The target is the nucleotide exchange factor GrpE from Verrucomicrobiota, a co-chaperone that helps DnaK release ADP. The site was a largely helical surface with some adjoining loops, and the starting design was a 76-residue minibinder with two helices. All structures and binding outcomes here are computer predictions, with nothing measured experimentally.

Target sequence (possibly one domain of the protein): MNDPGMLQLLMAADHKQLAKFPDIPLERVVAEVQALKNAPATPPAPISPSAATGPTVESTDALGASIAALATNIWRAQTRMVDPKTGAPREETRRLYRHIEGALEALTGMGVRLSDWIDQPYDAGLPVKVLSFQPTPEVTRDTVIEAVRPAVFWQDRLLQVGEVIVGIPQTPSNTLP

Starting binder: SNSDDEEDLEKLVIYLMQYAILLMAYLEAIEIIEEIEESDDPDSPDGKKKKKRAKDLIEIIESYMKKVMKKIEKLQ

This is the structural model for those sequences.
Amino acid sequence: MNDPGMLQLLMAADHKQLAKFPDIPLERVVAEVQALKNAPATPPAPISPSAATGPTVESTDALGASIAALATNIWRAQTRMVDPKTGAPREETRRLYRHIEGALEALTGMGVRLSDWIDQPYDAGLPVKVLSFQPTPEVTRDTVIEAVRPAVFWQDRLLQVGEVIVGIPQTPSNTLP
Amino acid sequence: SNSDDEEDLEKLVIYLMQYAILLMAYLEAIEIIEEIEESDDPDSPDGKKKKKRAKDLIEIIESYMKKVMKKIEKLQ
Repeated sequence: MNDPGMLQLLMAADHKQLAKFPDIPLERVVAEVQALKNAPATPPAPISPSAATGPTVESTDALGASIAALATNIWRAQTRMVDPKTGAPREETRRLYRHIEGALEALTGMGVRLSDWIDQPYDAGLPVKVLSFQPTPEVTRDTVIEAVRPAVFWQDRLLQVGEVIVGIPQTPSNTLP
Repeated sequence: SNSDDEEDLEKLVIYLMQYAILLMAYLEAIEIIEEIEESDDPDSPDGKKKKKRAKDLIEIIESYMKKVMKKIEKLQ
């Protein structure tokens, strides 16, 4: 296991900053999960008959949707905190960016991977929906010029198709007779 | 202005951290249920009680995740 746990995420954040928005009782939720982890599942005396028909927690579209929503919003927040020319964190938000790095590490530890293909060649095999094909003077082949949201994979399963804008080569129409 | 943009980014980071913590709690609650379902006696009285507590907690976590995500989306 290489993801940060709930306590590590909470410890990485300033408790006073988390408490600024107290409509979410995070410490109580974490404590209840810990209490559940430590509660006994079976009685000490093994006298219960066995029954094999209990419901399973389904791996649902809701869980996958929640993972994709988190990943997408971390990706968007990251984009607002980096210099687009260098890809390096901007100095004025570097302290906040540390939390984004922790969240990305947590996603990686869960087996989550994101891809946006910005500035890379486009082909129909990519797991993206093309929102628009736009004539673009700078490109010599079909190229992803903008991403609205990333593709999201979880444990090699595609949870979310990316959404992009593709720049296509502009026809040299400036040569008039 | 720049100060409004920086305040919005601070809120966004806080809400993202809240959502990540809730999601990790959600996953741990699901793992608890799966562990009970894979046990030798998943339908024991203690097993059933623990599953119910986990399912009730999951519903609460989902409600908070929806509230937090709405706040995230308004900032993005």

Each mutation was made in the binder and judged against the working design, the best one up to that point.

## Design 1: position 76

The first mutation was glutamine 76 to threonine, at the binder's C-terminus. Gln76 hydrogen bonded to target Arg80 and to both the side chain and backbone of target Asn73. Predicted binding was reduced, and the starting design stayed in place. Thr76 only grazed Asn73, probably being too short to reproduce those bonds.

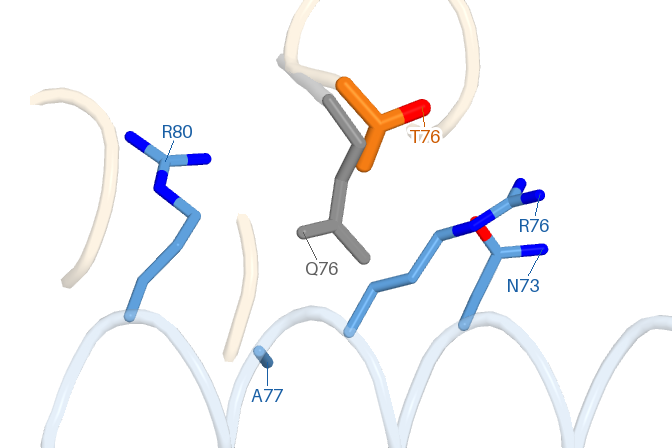
Glutamine 76 to threonine beside target Asn73 and Arg80, with the old side chain gray, the new one orange and target residues blue, as in all close-ups. The close-ups each come from a single predicted structure, whose polar contacts are dashed; the text goes by what most predictions agree on, which may be fewer bonds.

## Design 2: position 25

Alanine 25 to glycine altered a first-helix residue that brushed target Met6, Val29 and Val33. The change was predicted to be neutral and was not kept. Gly25 still lay near Met6 and Val33, and the missing methyl group had apparently contributed little.

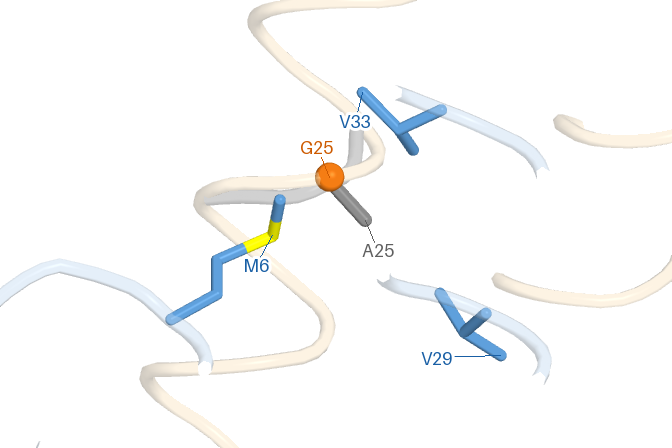
Alanine 25 to glycine, with target Met6, Val29 and Val33.

## Design 3: position 68

In the second helix, valine 68 to alanine shortened a side chain resting on target Ile24. Predicted binding was essentially unchanged, so valine stayed. Ala68 hardly reached Ile24, which suggests that this contact was dispensable.

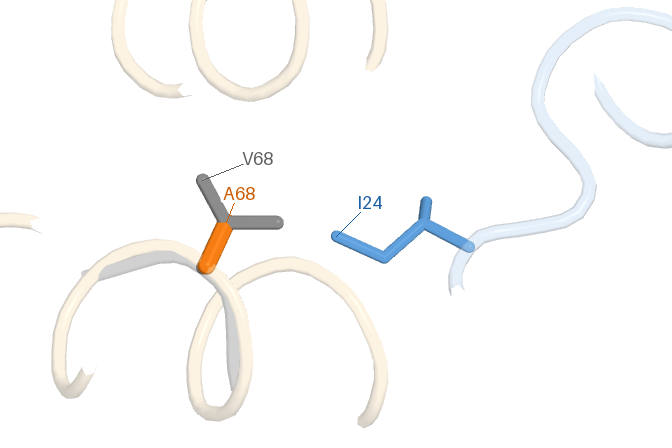
Valine 68 to alanine, next to target Ile24.

## Design 4: positions 28 and 42

Glutamate 28 to alanine was paired with proline 42 to arginine. Glu28, in the first helix, lay against target Met6 and Val33 and formed a salt bridge with target Lys37. Pro42, in the connecting loop, had no lasting target contact.

Predicted binding improved, and this became the working design. Ala28 made only faint contact with Val33, Arg42 found no stable partner, and binder Leu23 gained packing against target Met110. Removing a charge from beside hydrophobic residues may have outweighed losing the salt bridge, but neither mutation was tested alone.

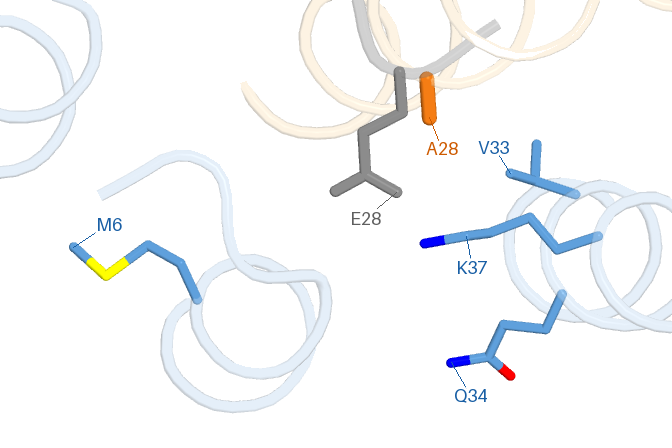
Glutamate 28 to alanine, with target Met6, Val33 and Lys37.

## Design 5: positions 6 and 14

Glutamate 6 to tyrosine and isoleucine 14 to tyrosine both fell in the first helix. Glu6 skimmed target Glu92 and Leu96, while Ile14 nestled against target Gln17, Leu18 and Phe21.

The pair underperformed in silico and was dropped. Tyr6 leaned on Leu96 and Tyr14 kept all of isoleucine's partners, but binder Ala20 lost target Leu70. The bulky rings may have shifted the helix, though either mutation could have been responsible.

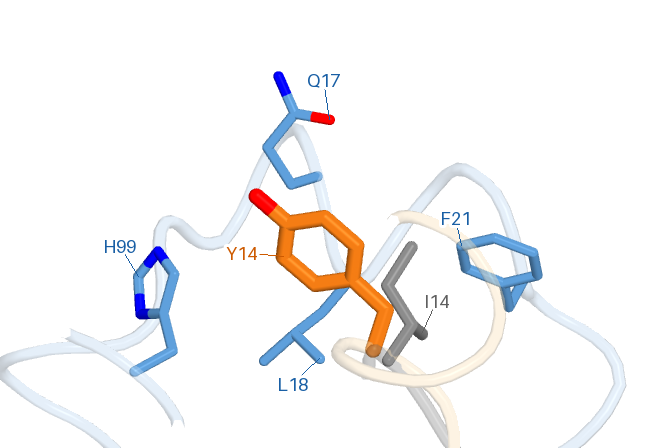
Isoleucine 14 to tyrosine, among target Gln17, Leu18 and Phe21.

## Design 6: position 9

Leucine 9 to tyrosine replaced a first-helix residue that sat against target Arg80 and Met81. It was predicted to be strongly deleterious and was discarded. Tyr9 kept both partners and added target Thr93, but farther along the helix, binder Leu12, Leu16 and Ala20 lost target Ala77, Ile74 and Leu70, respectively. The larger ring probably wedged this stretch away from the target.

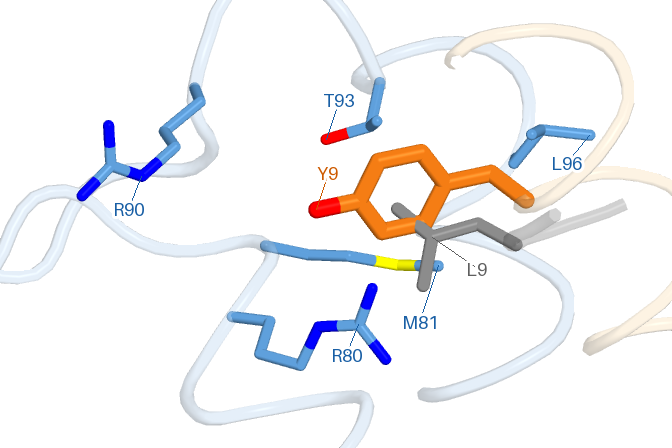
Leucine 9 to tyrosine, with target Arg80, Met81 and Thr93.

## Design 7: position 14

Isoleucine 14 to methionine revisited the residue touching target Gln17, Leu18 and Phe21. Predicted binding was reduced, so isoleucine was retained. Met14 held Leu18 and Phe21 but lost Gln17, although binder Met17 and Ile21 now reached Leu18. Together with the tyrosine result, this suggests that a compact, branched side chain fits here better than a longer one.

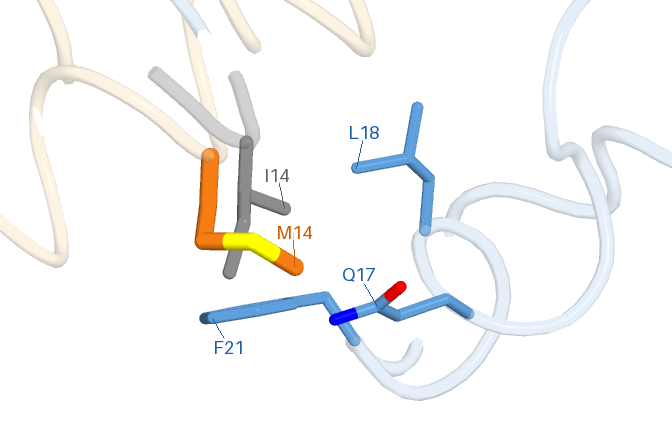
Isoleucine 14 to methionine, beside target Gln17, Leu18 and Phe21.

## Design 8: position 57

Leucine 57 to phenylalanine changed a second-helix residue in contact with target Glu32 and Val33. The variant outperformed the working design in silico and replaced it. Phe57 kept both contacts and extended to target Val29 and Leu36, while binder Ala54 took over from Lys50 in touching Leu36. The broad ring probably covered this mostly hydrophobic face of the target helix more completely.

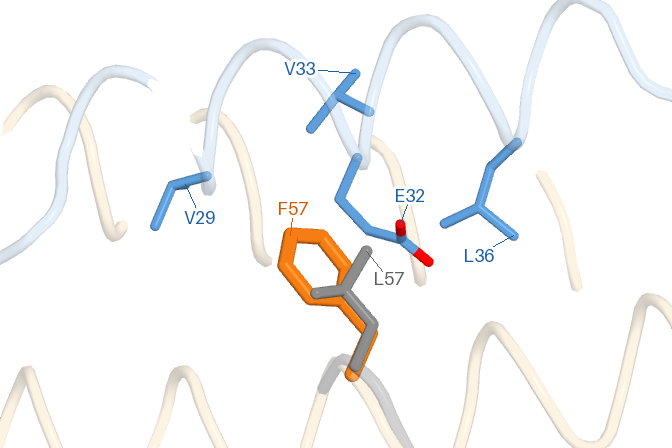
Leucine 57 to phenylalanine, against target Val29, Glu32, Val33 and Leu36.

## Design 9: position 76

Glutamine 76 to serine returned to the terminal residue that hydrogen bonded to target Asn73 and Arg80. The mutation was predicted to be deleterious and was set aside. Ser76 kept a bond to the Asn73 side chain but lost the others, and the backbone of binder Leu75 also let go of Arg80. Like threonine, serine seemed to lack the reach of glutamine, whose amide can both donate and accept hydrogen bonds.

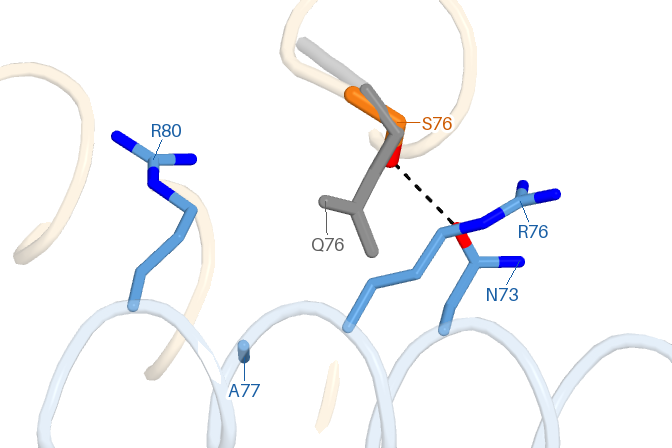
Glutamine 76 to serine, near target Asn73 and Arg80.

## Design 10: position 33

Isoleucine 33 to valine trimmed a first-helix residue with no persistent target contact. Predicted binding was improved, and the mutation was carried forward. The valine likewise stayed clear of the target. Binder Ile30 gained target Leu63, while several contacts disappeared, including a salt bridge from binder Glu10 to target Lys20. These shifts did not clearly explain the gain.

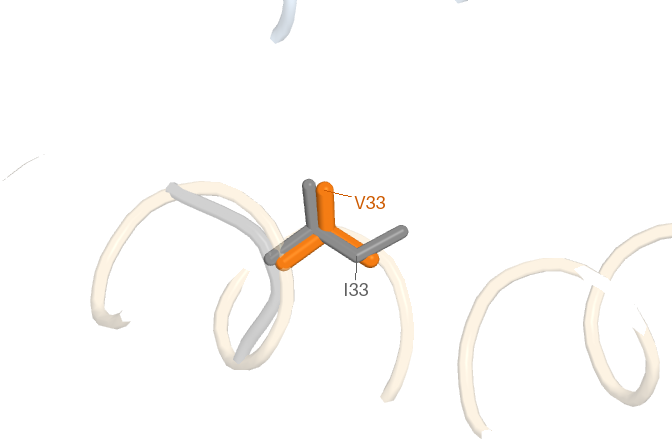
Isoleucine 33 to valine, with no target residue close enough to be drawn.

## Design 11: position 23

Leucine 23 to arginine altered the middle of the first helix, where Leu23 was surrounded by target Ser66, Ile67, Leu70 and Met110. Predicted binding fell sharply, and leucine stayed. The variant could not be placed reliably on the target, so its contacts were unknown. Burying a long, charged side chain in this largely nonpolar patch was the likely problem.

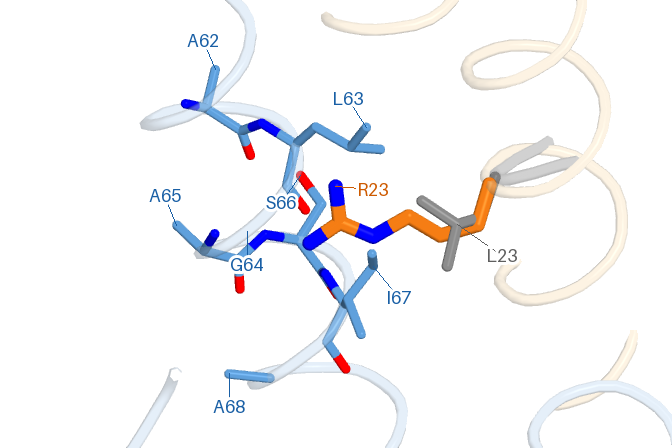
Leucine 23 to arginine, laid onto the earlier design's pose near target Leu63, Ser66 and Ile67.

## Design 12: position 26

Tyrosine 26 to lysine exchanged a first-helix ring that lay on target Leu63. This design underperformed in silico and was not adopted. Lys26 made no consistent target contact, and binder Leu23 lost target Met110, despite some packing gained elsewhere. A flexible, charged chain was probably a poor substitute for an aromatic face over leucine.

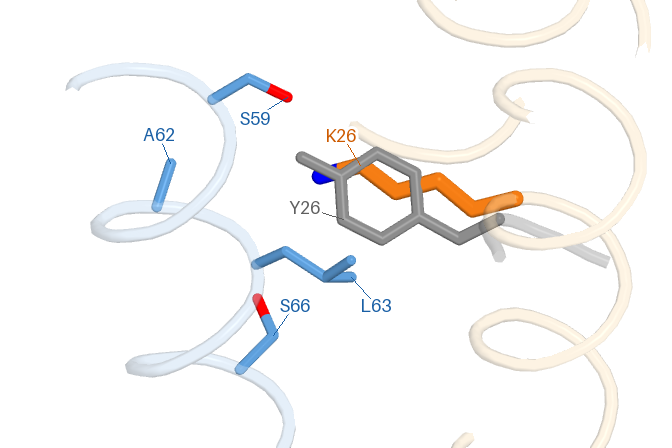
Tyrosine 26 to lysine, with target Ala62, Leu63 and Ser66.

## Design 13: position 71

Lysine 71 to arginine involved a second-helix salt bridge to target Asp23. Predicted binding stayed about level, and lysine was kept. Arg71 formed the same bridge, so either positive side chain appeared to serve.

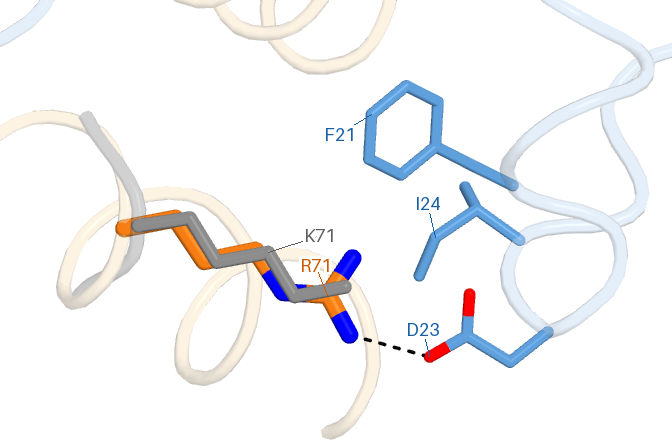
Lysine 71 to arginine, near target Asp23.

## Design 14: positions 5 and 6

Aspartate 5 to glutamate and glutamate 6 to leucine were combined near the N-terminus, where neither original residue held a target contact in the working design. The pair was predicted to be neutral and was not retained. Glu5 just reached target Arg90, and Leu6 grazed target Glu92, Thr93 and Leu96. Such glancing contacts probably added little.

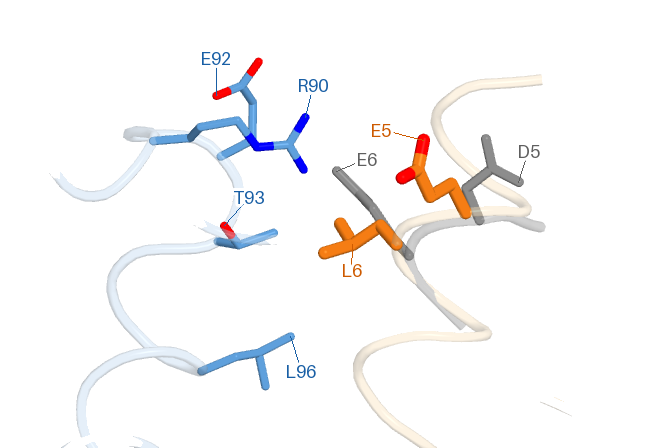
Aspartate 5 to glutamate and glutamate 6 to leucine, with target Arg90, Glu92, Thr93 and Leu96.

## Design 15: positions 27 and 50

Leucine 27 to isoleucine came with lysine 50 to arginine, one in each helix. Leu27 lightly touched target Leu63, Met110 and Trp154, and Lys50 rested on target Ala39.

Predicted binding was unchanged, as was the working design. Ile27 settled onto Leu63, and Arg50 kept Ala39 while adding a hydrogen bond to the backbone of target Leu36. Losses elsewhere, including the contacts of binder Asp41 with target Thr42, may have offset these gains.

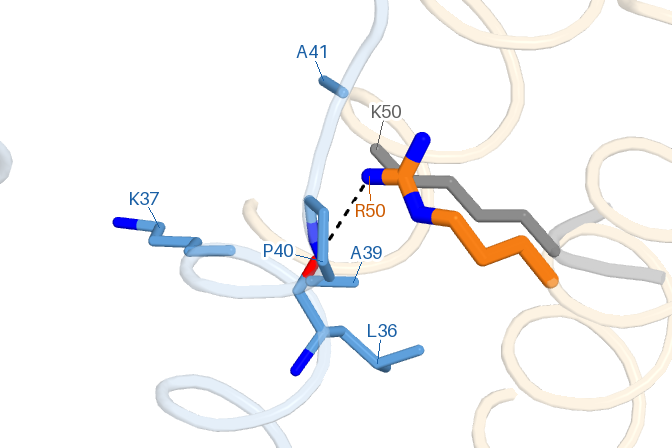
Lysine 50 to arginine, beside target Leu36 and Ala39.

## Design 16: position 16

Leucine 16 to isoleucine reshaped a first-helix residue lying against target Asn73 and Ile74. The two designs performed about equally in silico, so leucine remained. Ile16 kept Ile74 and traded Asn73 for target Ile100, suggesting that either isomer could fill this space.

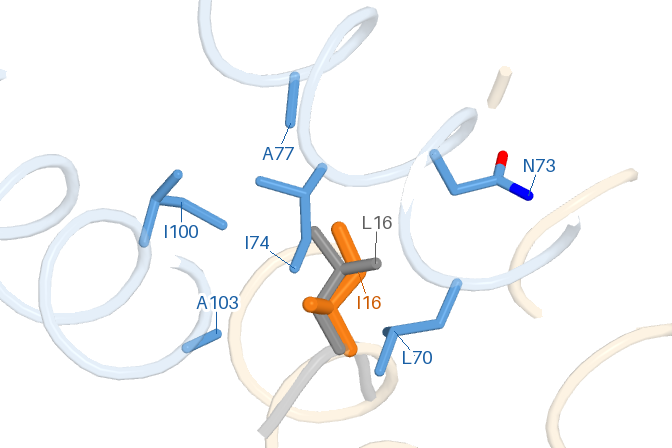
Leucine 16 to isoleucine, with target Asn73, Ile74 and Ile100.

## Design 17: positions 12 and 40

Leucine 12 to tyrosine was combined with aspartate 40 to threonine. Leu12, in the first helix, was in slight contact with target Ala77 and Arg80, while Asp40 in the loop had no regular partner.

Predicted binding was reduced, and neither mutation was kept. Thr40 stayed off the target, while Tyr12 packed against target Asn73 and Ala77 and hydrogen bonded to Asn73. However, binder Gln76 lost its bond to the Asn73 backbone, Leu75 its bond to Arg80, and Met69 its contact with target Ala69. The tyrosine may have displaced the binder's C-terminus, although its effect was not isolated.

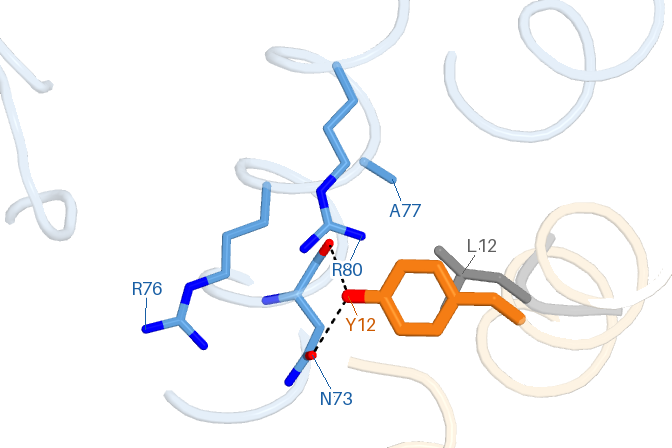
Leucine 12 to tyrosine, near target Asn73, Ala77 and Arg80.

## The final design

Design 10 was the best overall, with a confidently modelled interface and predicted binding far better than at the start. It carried glutamate 28 to alanine, isoleucine 33 to valine, proline 42 to arginine and leucine 57 to phenylalanine.

Final binder: SNSDDEEDLEKLVIYLMQYAILLMAYLAAIEIVEEIEESDDRDSPDGKKKKKRAKDFIEIIESYMKKVMKKIEKLQ

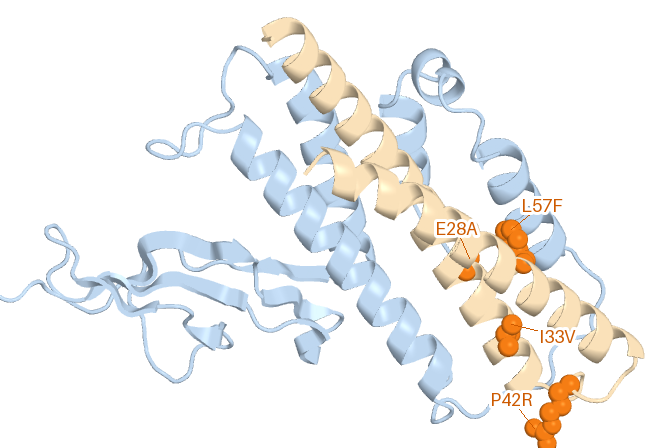
The whole final complex, with the target pale blue, the binder pale orange and the side chains that differ from the start as orange spheres.

## What GrpE wants from a binder

The predictions favored a hydrophobic face along the binder's first helix: leucine at 9 near target Met81, isoleucine at 14 against target Leu18 and Phe21, leucine or isoleucine at 16, leucine at 23 against target Ile67, Leu70 and Met110, and tyrosine at 26 over target Leu63. On the second helix, they favored phenylalanine at 57, spanning target Val29 to Leu36. Glutamine at 76 suited target Asn73 and Arg80, and lysine or arginine at 71 paired with target Asp23. Valine at 33, and alanine at 28 together with arginine at 42, were also preferred, for less clear reasons.

The models argued against positive charges at 23 and 26, tyrosine at 9, methionine at 14 and short hydroxyl side chains at 76. Tyrosines at 6, 12 and 14 were also suspect, though tested only in pairs of mutations. A larger side chain was predicted to help when it covered more nonpolar surface while leaving the rest of the interface largely intact.